Mutating an antibody Fv against a Bacillaceae stress protein

The target was a stress protein from Bacillaceae, or possibly one domain of it: MFIVGALCLSIASLTACRSNNTKTPTESKQEKKETKVTVDSIMIEFKNVGLQVENQTNLPQKKFGNLRKEGKRIVVPTLGEDKGGRLFEITKKEDLEKVNKYYDKLGNSAPMFFSHTHAKGNFLLQMNGDMKDEEFAKYKDVMDKFIK

The starting antibody Fv, with VH and VL each numbered sequentially, was: VH: DVQLQESGPSLVKPSQTLSLTCSVTGDSITRGHWSWIRKFPGNRLEYMGFVKSDGSTYYNPSLKSRISITRDTSKNQYYLDLNSVTTEDTATYYCANTKDGYWGQGTLVTVSA VL: DIVLTQSPATLSVTPGNSVSLSCRASQSVLDLFHWYQQKSHESPRLLIKYADELHSGIPSRFSGSGSGTDFTLSINSVETEDFGMYFCQQLFSIPVTFGGGTKLEIK

All structures and outcomes described here were predicted by computation, and none was measured in an experiment.

The first variant carried VL L32Y, replacing a CDR-L1 leucine that rested against target F113. It was predicted to bind far worse than the starting design, which remained the current lead. The variant could not be placed reliably on the target, so its contacts were unknown. Tyrosine may have been too bulky for the space beside F113.

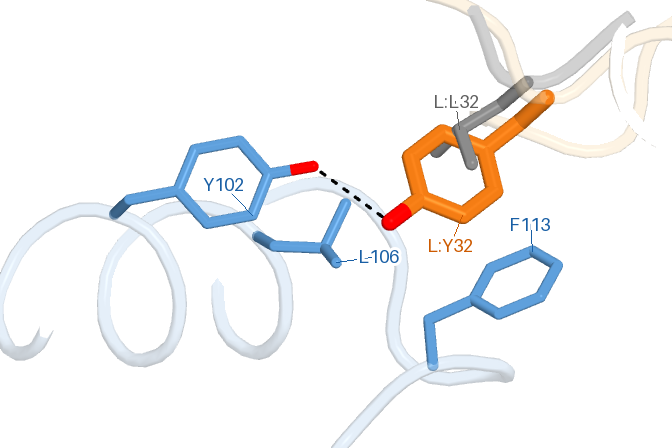
VL L32Y near target Y102, L106 and F113, with the old side chain in gray, the new one in orange and target residues in blue. Dashes in these pictures mark polar contacts in a single prediction; the text follows the consensus of the predictions, so the two can differ.

VH H33L changed a CDR-H1 histidine that lay against target M112. The predicted effect was strongly negative. No dependable model of the complex emerged, but one possibility is that the methionine was better served by a flat ring than by a branched side chain.

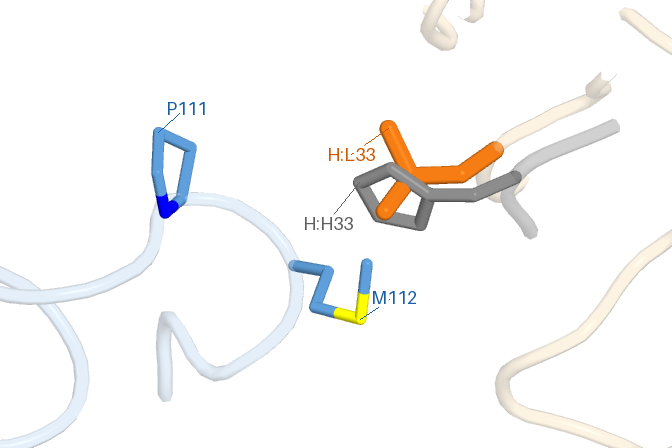
VH H33L beside target P111 and M112.

VL L32D returned to the leucine touching target F113 and substituted aspartate. This variant came out far behind in the prediction, with no clear binding arrangement. Burying a charge against a phenyl ring means stripping away water with little in return, which probably counted against it.

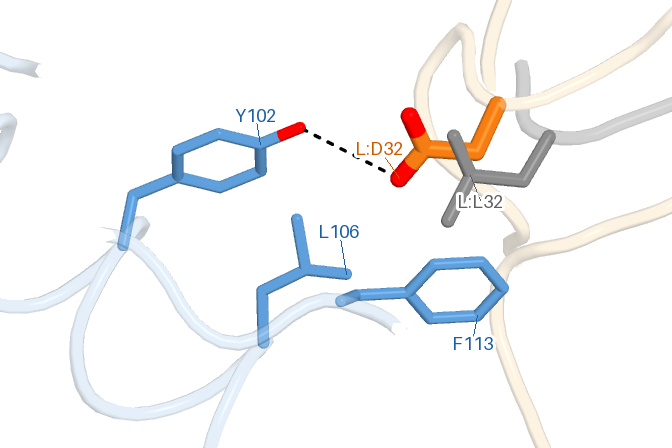
VL L32D with target Y102, L106 and F113.

In CDR-H3, VH D100Q replaced an aspartate that formed a salt bridge with target K83. The mutation was predicted to be harmful, though less severely than the preceding ones. Its contacts could not be assigned with confidence. Glutamine presumably gave up the charge attraction without supplying enough to replace it.

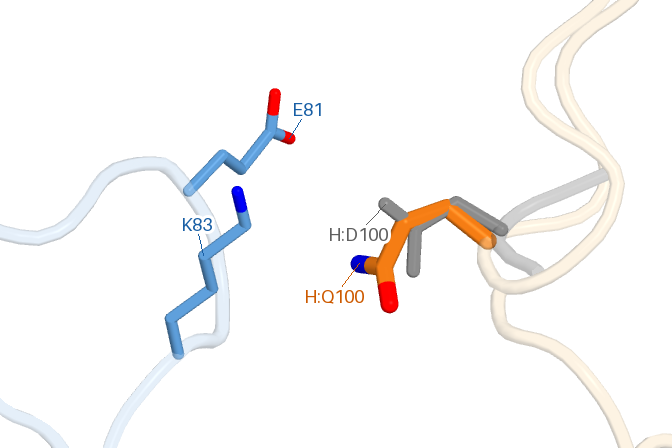
VH D100Q near target E81 and K83.

The next variant combined VH D27G, G32P and F50S with VL Y50V. In VH, D27 grazed target G80, the G32 backbone hydrogen-bonded to target D130, and F50 leaned on target M112. VL Y50 touched target F113 and made a backbone hydrogen bond with target K62. The combination underperformed badly in silico and gave no trustworthy complex. Removing aromatic rings from around M112 and F113 was a plausible cause, although no single mutation could be blamed.

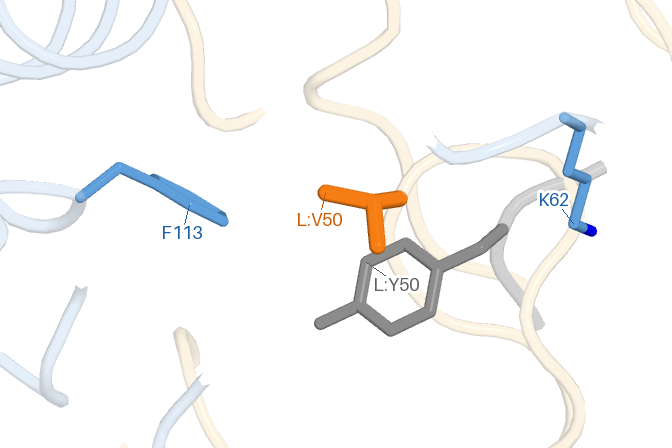
VL Y50V with target K62 and F113.

VL L32G, D52K, L91I and I94M were then tried together. Among the old residues, L32 and L91 contacted target F113, D52 paired with target K62, and I94 sat against target P111 and M112. The variant was predicted to bind much worse, and its placement was uncertain. Putting a lysine opposite K62 and deleting a side chain beside F113 could both have hurt, but their effects were not separated.

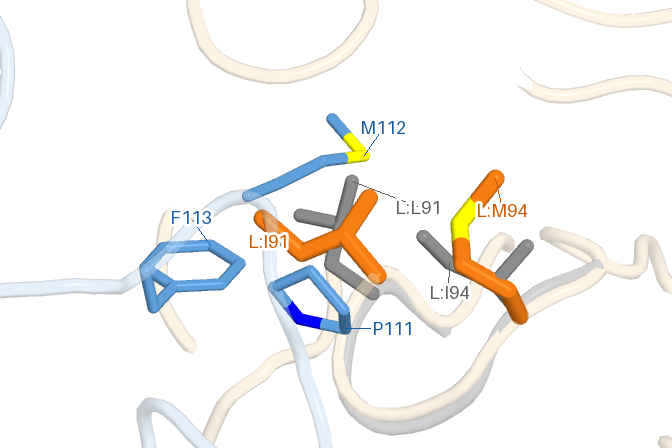
VL I94M and L91I near target P111, M112 and F113, with the variant overlaid on the earlier design's pose.

VL I94L exchanged the CDR-L3 isoleucine touching target P111 and M112 for its isomer. It came out ahead in the prediction and became the current lead. The leucine packed against M112. Moving the branch point one carbon away from the backbone may have eased the fit, though the contacts alone did not explain the gain.

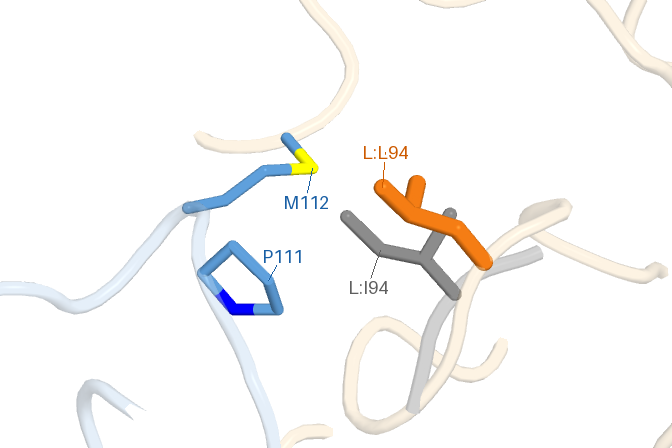
VL I94L beside target P111 and M112.

VH D27Y altered a CDR-H1 aspartate that had no consistent contact with the target in the current lead. The mutation was predicted to be helpful and was carried forward. The tyrosine lay against target L79 and G80 and hydrogen-bonded to the L79 backbone, K83 and D130.

The Fv also shifted on the target. VH R31 exchanged its hydrogen bonds to the backbone of target T78 and L79 for one to the backbone of D130, and came up against the like-charged target K132. VH G32 lost its bond to D130. Tyrosine probably helped by reaching a surface that the short aspartate could not, offering both a ring for packing and a polar tip.

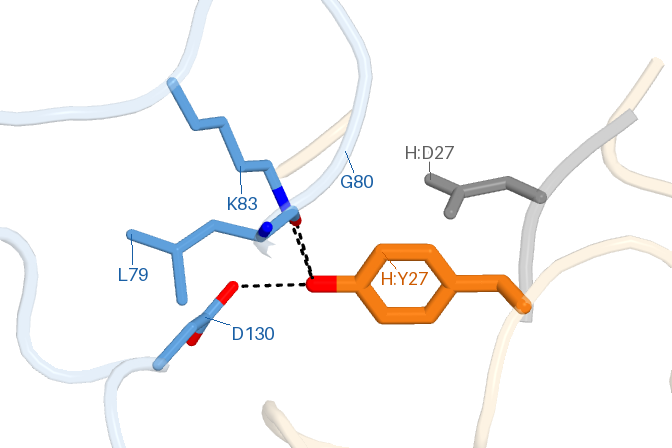
VH D27Y among target L79, G80, K83 and D130.

Another variant made the conservative mutations VH Y27W, T98S and D100E, plus VL F92L. VH Y27 held the contacts just described, VH T98 brushed target M112, and VH D100 paired with target K83 while lying near the like-charged target D130. VL F92 covered target S109 and A110. The predicted effect was large and negative.

In a shifted complex, VH W27 only packed against K83, VH S98 had no stable contact, and VL L92 merely skimmed its neighbors. VH E100 kept the salt bridge. Losing the tyrosine's hydrogen bonds and the phenylalanine's packing may each have contributed.

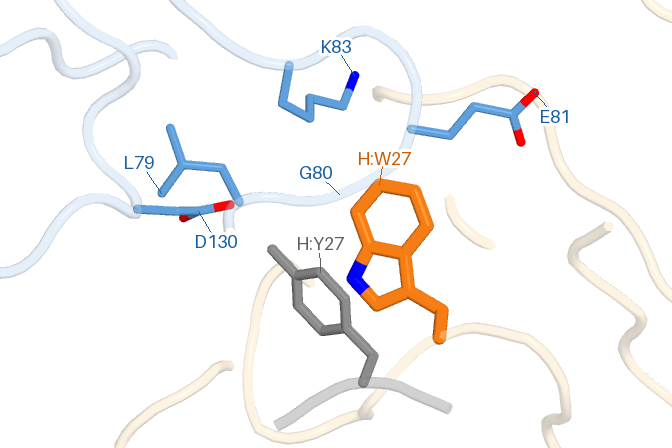
VH Y27W with target L79, G80, K83 and D130.

VH H33F, T98P and D100Y were next combined with VL L32P. In the current lead, VH H33 rested on target M112, VH T98 touched it lightly, VH D100 formed its salt bridge with target K83, and VL L32 met target F113. This variant outperformed the current lead in silico and took its place, with all four mutations retained.

VH F33 covered target P111 as well as M112, and VL P32 touched target L106 as well as F113. VH Y100 packed against target K83 and D130 and hydrogen-bonded to N128 and D130, while VH P98 made no lasting contact. Elsewhere, framework residue VH Y47 reached M112, and VH Y27 moved its packing from target L79 and G80 to K83, losing its hydrogen bond to that lysine. Broader nonpolar contact and removal of an acid near D130 may have outweighed the lost salt bridge, but the credit belonged to the set as a whole.

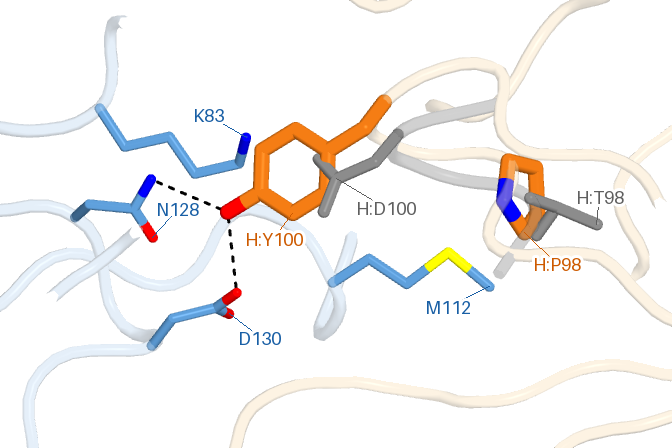
VH D100Y and T98P with target K83, M112, N128 and D130.

VL H55D changed a CDR-L2 histidine that had no regular partner on the target. It was predicted to be harmless, with about the same result as the current lead, and was not kept. The aspartate found no partner either, suggesting that this position lay outside the working interface.

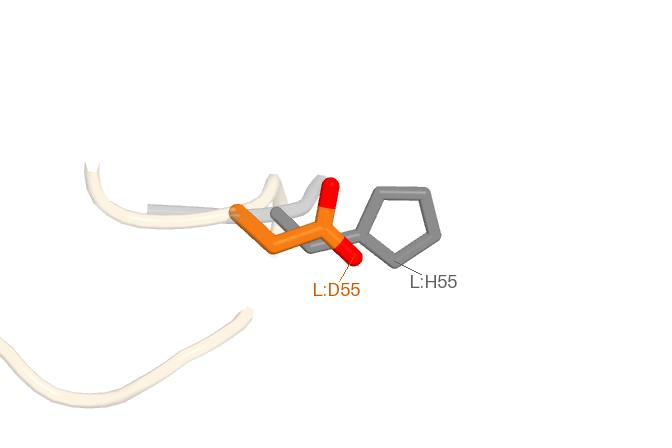
VL H55D, with no target residue near enough to be shown.

The following variant joined VH G32A and F33L to VL L91H and S93T. VH G32 and VL S93 lightly touched target D130 and S109, respectively. VH F33 lay over target P111 and M112, and VL L91 against target F113. It came out well behind in the prediction, by a large margin.

The new residues kept similar contacts, except that VL T93 lost S109. However, VH Y47 and F50 both came away from M112, and VH K99 lost a hydrogen bond to target N128, despite some new packing elsewhere. A looser enclosure of M112 and a polar histidine against F113 were possible causes. Leucine at VH 33 had also fared poorly on its own.

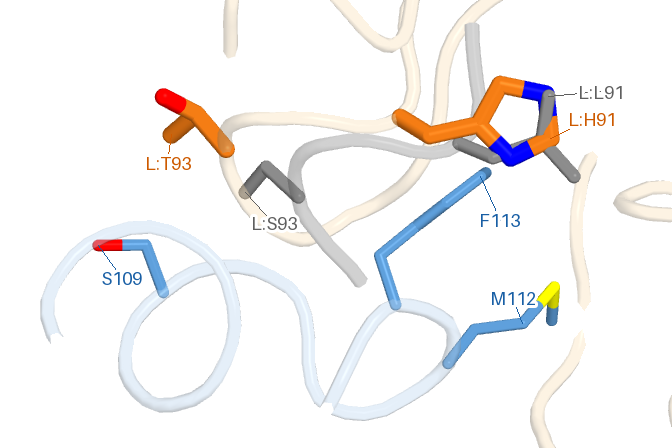
VL L91H and S93T near target S109, M112 and F113.

VH Y27D and R31K were tested with VL D31F and P32V. VH Y27 engaged target L79, K83 and D130, while VH R31 stretched along target L79, D130 and K132 and formed a salt bridge with E135. VL D31 paired with target K63 and hydrogen-bonded to target Y102, and VL P32 touched target L106 and F113. The variant was predicted to bind far worse.

VH D27 formed a salt bridge with K83 but lacked the tyrosine's other contacts, and VH K31 no longer paired with E135. VL F31 had no persistent contact, and VL V32 touched only F113. The cost probably reflected losses spread across both chains.

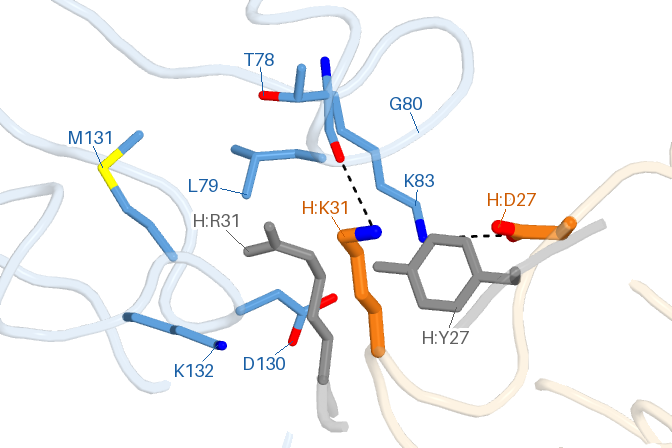
VH R31K and Y27D with target T78, L79, K83, D130 and K132.

VH K99Y replaced a CDR-H3 lysine that hydrogen-bonded to target N128 and the M112 backbone, lay along F113 and formed a salt bridge with D130. The mutation was predicted to be very harmful, and no reliable bound arrangement was found. Lysine likely suited this site because its flexible hydrocarbon stem could lie beside the ring while its charged tip met nearby oxygens, a combination tyrosine could not reproduce.

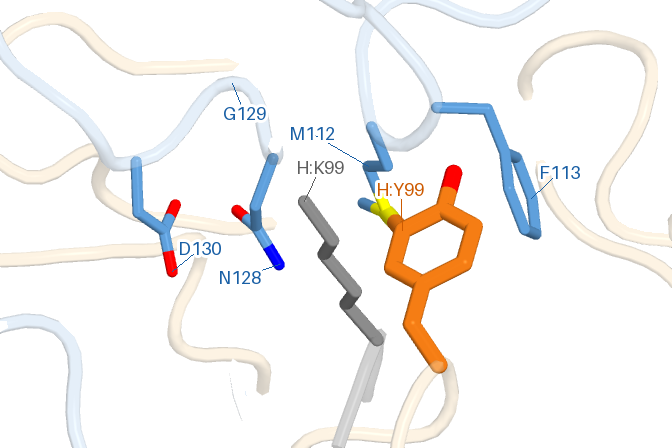
VH K99Y among target M112, F113, N128 and D130.

VH Y27S, G32D and Y102N came together with VL L30I. Beforehand, VH Y27 contacted target L79, K83 and D130, VH G32 grazed D130, VH Y102 hydrogen-bonded to K83, and VL L30 rested on target L106. The variant underperformed heavily in silico.

The Fv shifted, VH S27 and N102 had no firm contacts, and VH R31 lost its salt bridge with target E135. VH D32 paired with K83 and made a backbone hydrogen bond to D130, but also brought its negative charge close to that acid. VL I30 moved onto target Y102 and K105. Loss of the tyrosines and charge repulsion may have shared the blame.

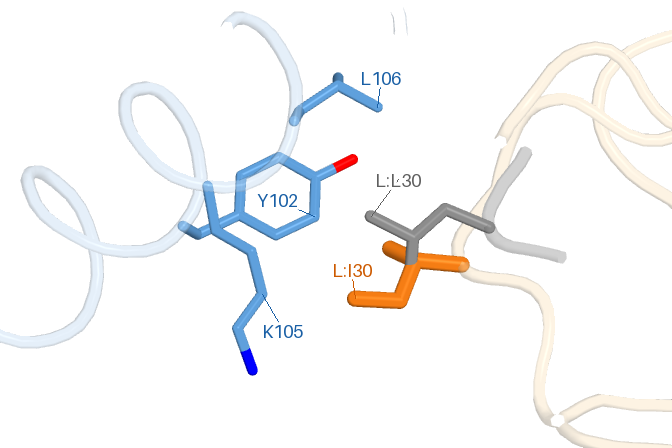
VL L30I beside target Y102, K105 and L106.

VH R31K was also made alone, replacing the arginine that touched target L79, D130 and K132, bonded to the D130 backbone and paired with E135. The predicted effect was strongly negative. The lysine hydrogen-bonded to the L79 backbone and touched D130, but lost K132 and E135. In addition, VH Y27 lost its bond to L79 and VH K99 its salt bridge with D130. Since the charge was unchanged, arginine's longer reach and broad hydrogen-bonding head probably made the difference.

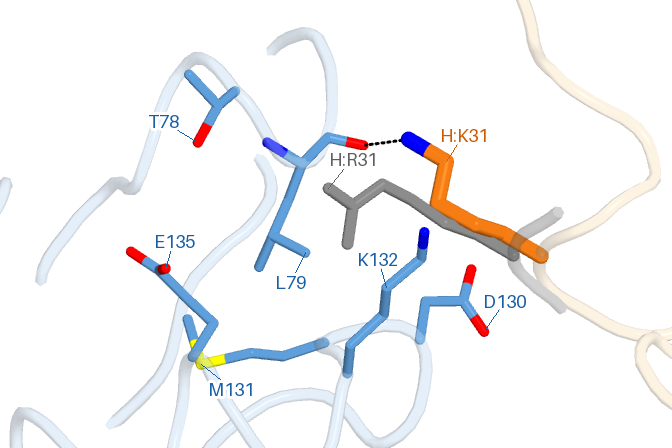
VH R31K with target L79, D130, K132 and E135.

The best design carried VH D27Y, H33F, T98P and D100Y with VL L32P and I94L. Its interface was modelled with confidence, and it was predicted to bind far better than the starting Fv: VH: DVQLQESGPSLVKPSQTLSLTCSVTGYSITRGFWSWIRKFPGNRLEYMGFVKSDGSTYYNPSLKSRISITRDTSKNQYYLDLNSVTTEDTATYYCANPKYGYWGQGTLVTVSA VL: DIVLTQSPATLSVTPGNSVSLSCRASQSVLDPFHWYQQKSHESPRLLIKYADELHSGIPSRFSGSGSGTDFTLSINSVETEDFGMYFCQQLFSLPVTFGGGTKLEIK

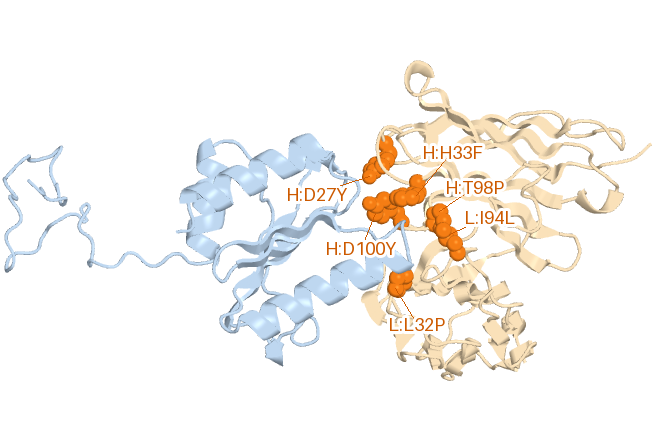
The whole final complex, with the target in pale blue, the binder in pale orange and side chains that differ from the start as orange spheres.

Overall, the predictions favored a close nonpolar fit around target P111, M112 and F113. Aromatic rings at VH 33, 47 and 50 surrounded M112, and leucine at VL 94 ended up against P111. VL P32, Y50 and L91 met F113, while VL L30 and F92 extended the packing to target L106. Along the polar surface formed by target K83, N128, D130 and E135, the predictions favored arginine at VH 31, lysine at VH 99 and tyrosine at VH 27. Tyrosines at VH 100 and 102, and the aspartates at VL 31 and 52 that faced target K63 and K62, also belonged to the favored design, though their support came only from combined mutations.

The mutations to avoid, by the same predictions, were a bulky or acidic residue at VL 32, leucine at VH 33, glutamine at VH 100 and tyrosine at VH 99. Even lysine in place of arginine at VH 31 was disfavored, suggesting that this target asked for a particular reach and shape as well as a matching charge.